# Antibody Fv mutations at a helical surface of a plant peptidylprolyl isomerase

Target, a peptidylprolyl isomerase from Pentapetalae (possibly a single domain): MGTPEKIEAAGKKKEDGNALFKAGKYARAAKRYEKAVKYIEYDSSFGEEEKKQAKALKVACNLNDAACKLKLKEYKQAEKLCTKVLELESRNVKALYRRAQAYIQLADLDLAEFDI

Starting antibody Fv: VH: EVQLVESGGGLVQPGGSLRLSCAASGFTGEQLGVHWVRQAPGKGLEWVAVVFLQNGDKNYADSVKGRFTISADTSKNTAYLQMNSLRAEDTAVYYCSRLVLSGRRYRDYWGQGTLVTVSS VL: DIQMTQSPSSLSASVGDRVTITCRASQDIDNNLAWYQQKPGKAPKLLIYSADKLQSGVPSRFSGSRSGTDFTLTISSLQPEDFATYYCQQNDIENLRATFGQGTKVEIK

Here is the predicted structure of the unmutated complex.
Amino acid sequence: MGTPEKIEAAGKKKEDGNALFKAGKYARAAKRYEKAVKYIEYDSSFGEEEKKQAKALKVACNLNDAACKLKLKEYKQAEKLCTKVLELESRNVKALYRRAQAYIQLADLDLAEFDI
Amino acid sequence: EVQLVESGGGLVQPGGSLRLSCAASGFTGEQLGVHWVRQAPGKGLEWVAVVFLQNGDKNYADSVKGRFTISADTSKNTAYLQMNSLRAEDTAVYYCSRLVLSGRRYRDYWGQGTLVTVSS
Amino acid sequence: DIQMTQSPSSLSASVGDRVTITCRASQDIDNNLAWYQQKPGKAPKLLIYSADKLQSGVPSRFSGSRSGTDFTLTISSLQPEDFATYYCQQNDIENLRATFGQGTKVEIK
């Protein structure tokens, strides 16, 4: 599969994930976003413009996957996904916000474990 | 010491301009955005605008779009609200506020407010 | 645009009463809702963030809850210092906007 075809396939999987997200099927949406990223995870051979496109798709899919993880109360995974976005775009406001939401929930879980 | 200080309020005629400043000092941790919130006399709170110092992303309430411009100077930790084509309904106390994540808990910070009066 | 419908607009209550204030969001906002208290001549003060998380230094008689798009602030036993105006606020990070409810004034009966 060539580079333009990989980028196109990633975009289509992202759109599949978006439709599932709107339907409230968050676990299935997450799997689609993760598959989208796999099409473009190895981008060393991509051209400069294609690397920009792949980066944008990785950011969008990992952000949307993090939103799925928050809905599923999988806060550790949501934090990890947001941190991956911040490694690509250190000033990404949506990633900072969603990671903060995950940290807040993880703090509650830690306190409950200590109290028991 | 953590502080937010608004300045630049005053009396101005309709159609005039003012520039508000929100100077921040003493902040640590992850900061999300700098908001402007206004309150007309005897009225409730109205969100006006936001700017994110991280990347310059911004937006406005519909009531002020095209007339107000929010900006930031990250080297001074200061946000600005440029208010043009002012109307009587813009009369309010203007607050700036920030929400900061520190130790996995939010902390909110508000300035004291600066009064803007738009009157003939 | 996300609209917040806050009710009631005002209420009268006595010290010791249980007080409930509600906000309804026009669409799903997850838990992205805060509650603020404002006393005359003062800036607003955050009470509750993320729908149900109590801010540091806020008395435990304050609590927040969520059912779908309906959000509730409860004061379990009203104290003299709780007579104030309360606002809900949602943060729409997707569109870089925020919205306040209309406010609820809590007065001495």

The site was mostly helical, spanning target Val93 to Asp110 together with Tyr26, Leu70, Lys71 and the loop residue Arg91. Residues are numbered sequentially along each chain, not by an antibody scheme. All structures and binding outcomes here are computed predictions, not experimental measurements. Each step tested a mutation on the baseline, the best design up to that point.

## CDR-L1, CDR-H1 and CDR-H2

Step 1, light-chain N32S in CDR-L1, was level with the baseline by the score. Asn32 had hydrogen-bonded to target Tyr97 and Gln101, whereas the shorter serine made no stable contact. Those bonds apparently contributed little net benefit, and Asn32 stayed.

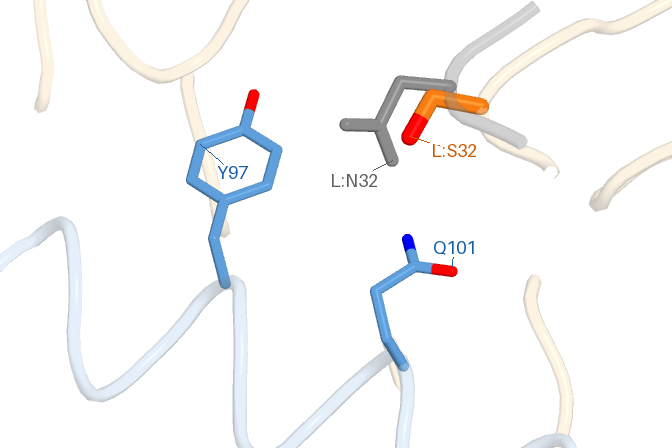
Light-chain N32S near target Tyr97 and Gln101, with the old side chain gray, the new one orange and target residues blue. Throughout, dashed lines are the polar contacts of just the one model drawn; the discussion ignores those that don't recur across predictions.

In step 2, heavy-chain E30Q in CDR-H1 left the score essentially unchanged. Glu30 had formed a salt bridge with target Arg99. The neutral glutamine instead packed against target Leu96 and hydrogen-bonded to its backbone, perhaps an even exchange. The baseline was retained.

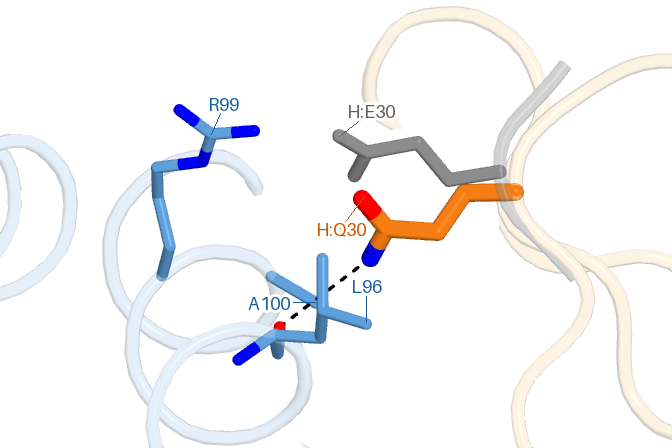
Heavy-chain E30Q with target Leu96, Arg99 and Ala100.

Heavy-chain N55R in CDR-H2, step 3, was far inferior by the score and was discarded. Asn55 had hydrogen-bonded to the backbone of target Arg91, but the variant could not be placed reliably on the target. A long cationic side chain may be poorly accommodated beside that arginine.

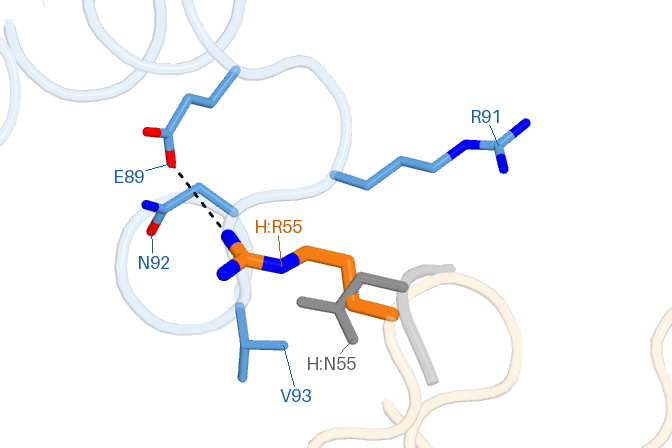
Heavy-chain N55R with target Glu89, Arg91, Asn92 and Val93.

Step 4, heavy-chain N55D, also scored as inferior, though less severely. Aspartate lost the Arg91 hydrogen bond and only grazed target Val93. Neighboring heavy-chain Gln54 lost its own Arg91 backbone bond and its packing on target Leu96, although it gained Val93 and heavy-chain Glu30 gained Leu96. With both charges disfavored, a neutral amide able to donate a hydrogen bond seemed to suit position 55, and Asn55 was kept.

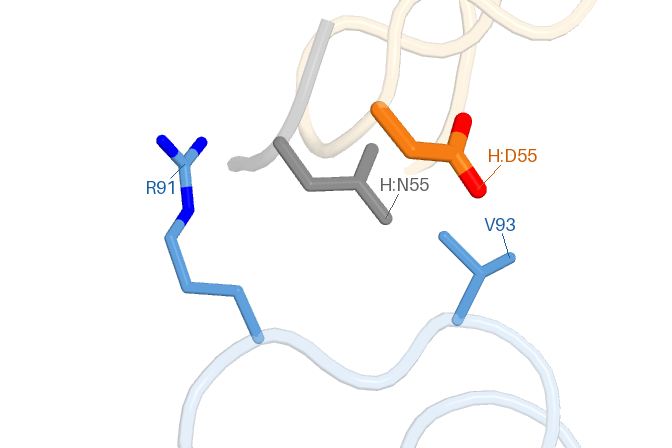
Heavy-chain N55D with target Arg91 and Val93.

Heavy-chain E30F, in step 5, was inferior by a wide margin and was dropped. In place of the complex with the Arg99 salt bridge, no dependable binding arrangement emerged. Since glutamine had been tolerated, the likelier problem was the rigid, nonpolar ring rather than the missing charge.

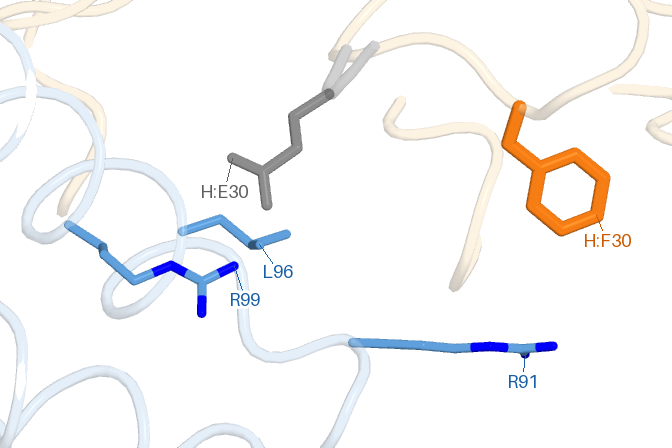
Heavy-chain E30F laid onto the earlier design's pose, with target Arg91, Leu96 and Arg99.

## CDR-L3, CDR-H2 and CDR-L1

Step 6 introduced light-chain E94D in CDR-L3, which was superior by the score and entered the baseline. Both acids formed salt bridges with target Lys94 and Arg98, so the contacts did not explain the gain. The shorter aspartate may have held its charge by this basic pair with less flexibility to lose.

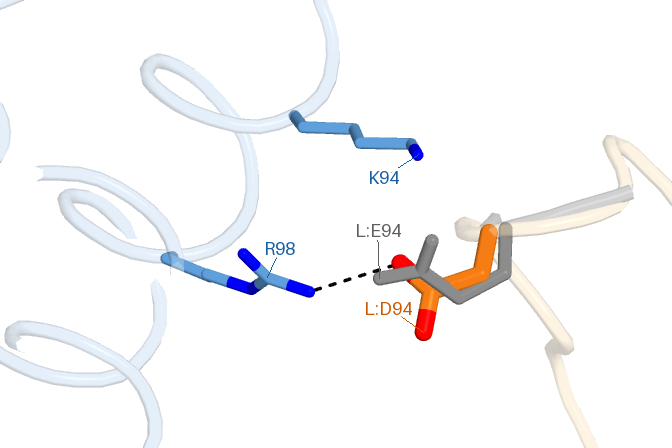
Light-chain E94D with target Lys94 and Arg98.

Light-chain N91H in CDR-L3 made no appreciable difference to the score in step 7. Asparagine had packed against target Tyr97, while histidine only brushed it. The small polar ring offered no evident advantage and was not adopted.

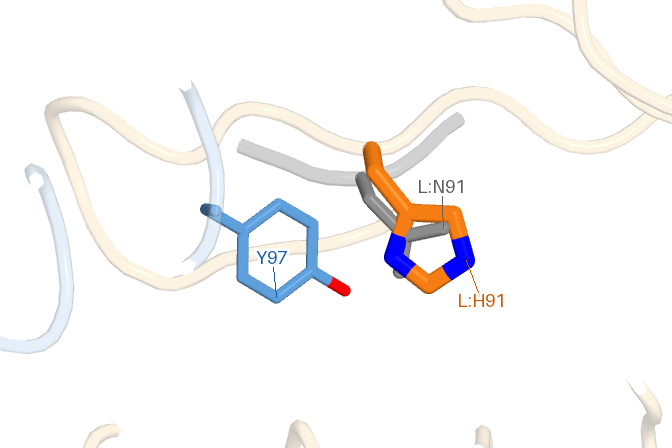
Light-chain N91H with target Tyr97.

In step 8, heavy-chain D57W in CDR-H2 proved inferior to the baseline and was rejected. Neither residue contacted the target consistently, and heavy-chain Asn55 even gained packing on target Val93. The contacts therefore left the decline unexplained, although a bulky indole could have disturbed the loop.

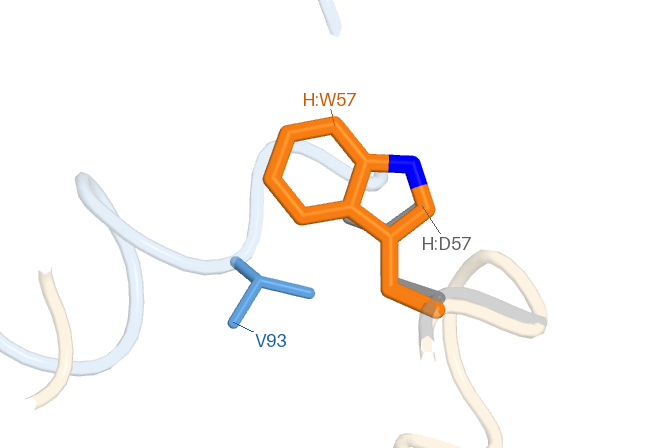
Heavy-chain D57W with target Val93.

Step 9, light-chain D30N in CDR-L1, scored on a par with the baseline. Aspartate had lain at the fringe of target Leu70 and Lys71, and asparagine packed against Lys71. Meanwhile, heavy-chain Leu32 lost its packing on target Tyr97. The charge at light-chain position 30 seemed dispensable, but the baseline kept Asp30.

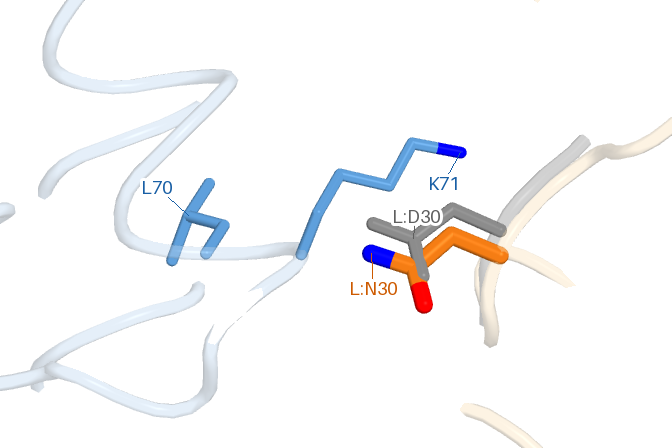
Light-chain D30N with target Leu70 and Lys71.

Heavy-chain F52P in CDR-H2 was markedly inferior by the score in step 10. Phe52 had packed against target Val93, and with proline the complex could no longer be modelled with confidence. Proline both removes the aromatic surface and constrains the backbone, so either effect could have been responsible. Phe52 remained.

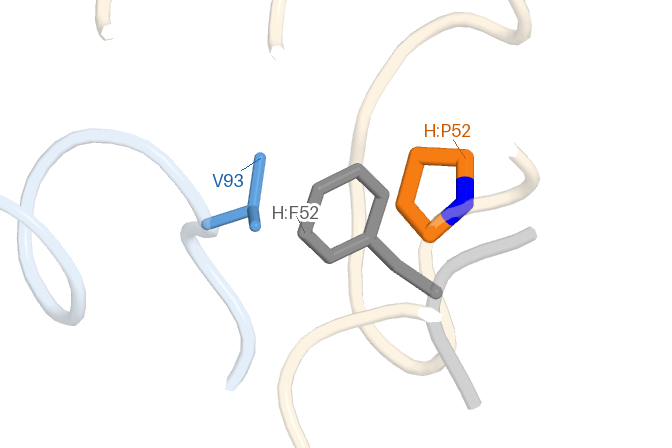
Heavy-chain F52P with target Val93.

## CDR-H3, CDR-H2 and CDR-L3

In step 11, heavy-chain L101F in CDR-H3 was superior by the score and was carried forward alongside light-chain E94D. Leucine had packed only against target Ala100, whereas phenylalanine also reached Tyr103 and Ile104. These residues lie together on one helical face, and fuller coverage of this hydrophobic patch probably accounted for the gain.

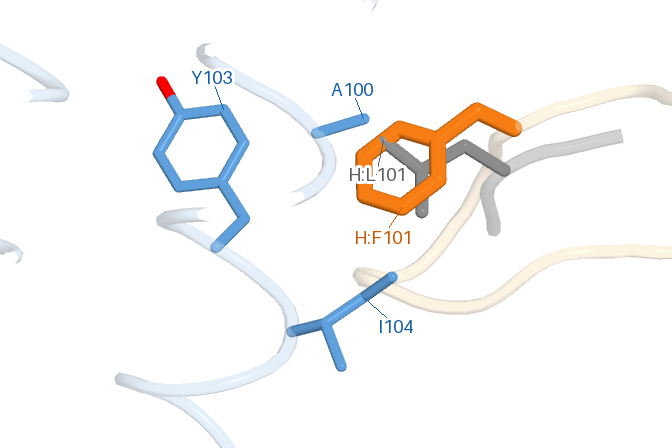
Heavy-chain L101F with target Ala100, Tyr103 and Ile104.

Step 12, heavy-chain Q54W in CDR-H2, gave a much inferior score and was set aside. Tryptophan preserved the backbone hydrogen bond and packing with target Arg91 but lost Leu96. Heavy-chain Glu30 regained its salt bridge with target Arg99, and light-chain Asp94 replaced light-chain Ile93 in packing against target Lys94. These modest shifts did not fully explain so large a decline, though the indole may have fitted poorly between Arg91 and Leu96.

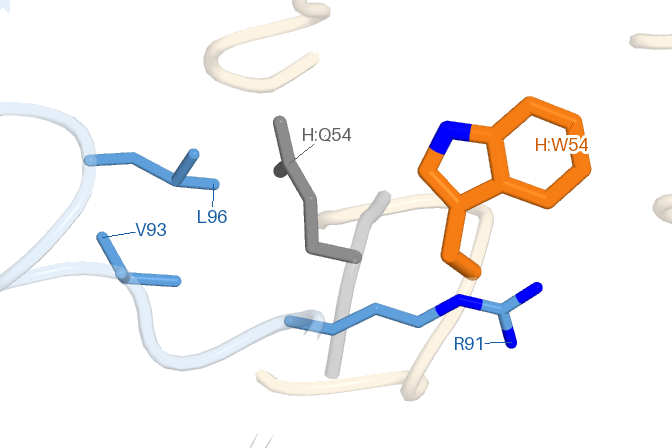
Heavy-chain Q54W with target Arg91, Val93 and Leu96.

Heavy-chain R104K in CDR-H3, step 13, was neither superior nor inferior. Lysine retained arginine's packing against target Tyr103 and Ala107 but lacked its salt bridge with Asp110. That ion pair thus appeared to add little, and the baseline stood.

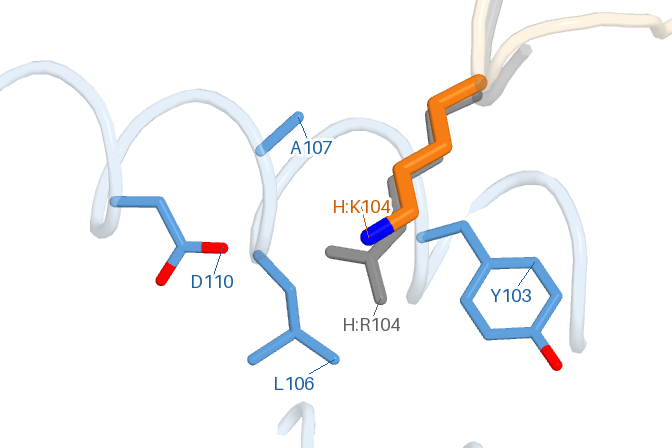
Heavy-chain R104K with target Tyr103, Leu106, Ala107 and Asp110.

In step 14, heavy-chain F101M roughly matched the baseline score. Methionine covered the same target residues, Ala100, Tyr103 and Ile104, and heavy-chain Leu32 gained packing on target Leu96. This suggested that hydrophobic reach, rather than aromaticity, had given phenylalanine its advantage over leucine. Phe101 was retained.

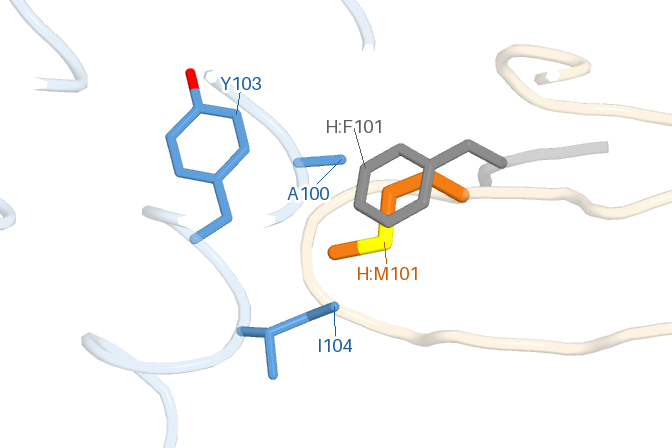
Heavy-chain F101M with target Ala100, Tyr103 and Ile104.

Light-chain N91F in CDR-L3 scored as superior in step 15 and joined the baseline. Asparagine by then made only marginal contact with target Tyr97, while phenylalanine packed against it. Heavy-chain Leu32 and Asn55 gained packing on target Leu96 and Val93, respectively, and light-chain Ile93 lost Val93. Given that histidine had brought no gain, a larger, nonpolar ring seemed the better partner for the tyrosine.

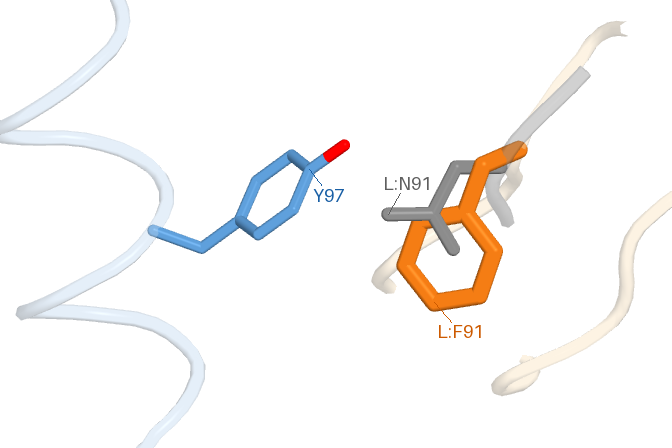
Light-chain N91F with target Tyr97.

Step 16, heavy-chain R104Y, produced a score comparable to the baseline and was not adopted. Like lysine, tyrosine kept the packing against target Tyr103 and Ala107 without the Asp110 salt bridge. The position appeared to need a sizeable side chain for packing, whether charged or not.

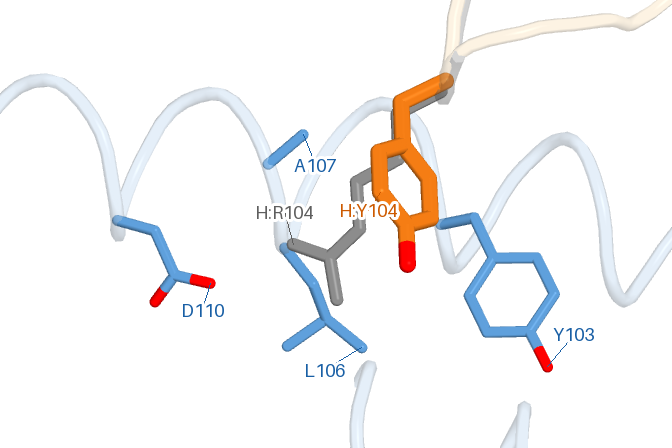
Heavy-chain R104Y with target Tyr103, Leu106, Ala107 and Asp110.

## The complete interface

The best design combined heavy-chain L101F with light-chain N91F/E94D. It was far superior to the starting Fv by the score, and its interface was predicted with confidence.

Final antibody Fv: VH: EVQLVESGGGLVQPGGSLRLSCAASGFTGEQLGVHWVRQAPGKGLEWVAVVFLQNGDKNYADSVKGRFTISADTSKNTAYLQMNSLRAEDTAVYYCSRLVFSGRRYRDYWGQGTLVTVSS VL: DIQMTQSPSSLSASVGDRVTITCRASQDIDNNLAWYQQKPGKAPKLLIYSADKLQSGVPSRFSGSRSGTDFTLTISSLQPEDFATYYCQQFDIDNLRATFGQGTKVEIK

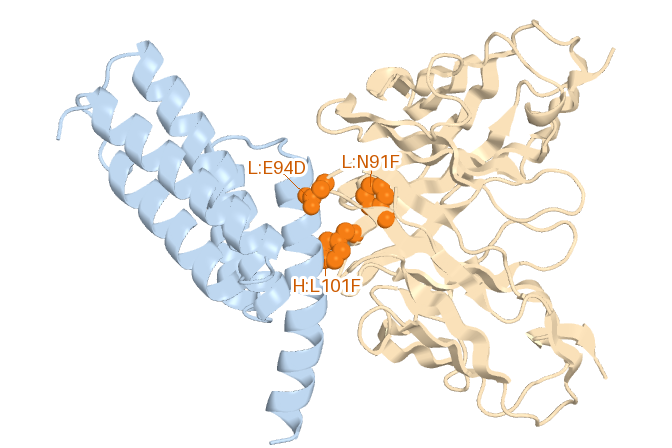
The whole final complex, with the target pale blue, the binder pale orange and side chains that differ from the start as orange spheres.

The predictions favored broad nonpolar coverage of the target's helices. Target Ala100, Tyr103 and Ile104 were best served by phenylalanine or methionine at heavy-chain 101, and target Tyr97 by phenylalanine at light-chain 91. Heavy-chain Phe52 and Leu32 covered target Val93, Leu96 and Tyr97, while heavy-chain Tyr106 and light-chain Tyr49 flanked target Ile104. Arginine, lysine or tyrosine sufficed at heavy-chain 104.

Among the charged contacts, aspartate was preferred to glutamate at light-chain 94, where it paired with target Arg98 in the final model. Light-chain Asp28 and Lys53 formed salt bridges with target Lys71 and Asp108, respectively, but neither was varied.

Near target Arg91, Val93 and Leu96, the predictions favored keeping heavy-chain Gln54 and Asn55, although both made only packing contacts in the final model, with glutamate or glutamine at heavy-chain 30. The heavy-chain changes they argued against were phenylalanine at 30, proline at 52, tryptophan at 54 or 57, and arginine or aspartate at 55.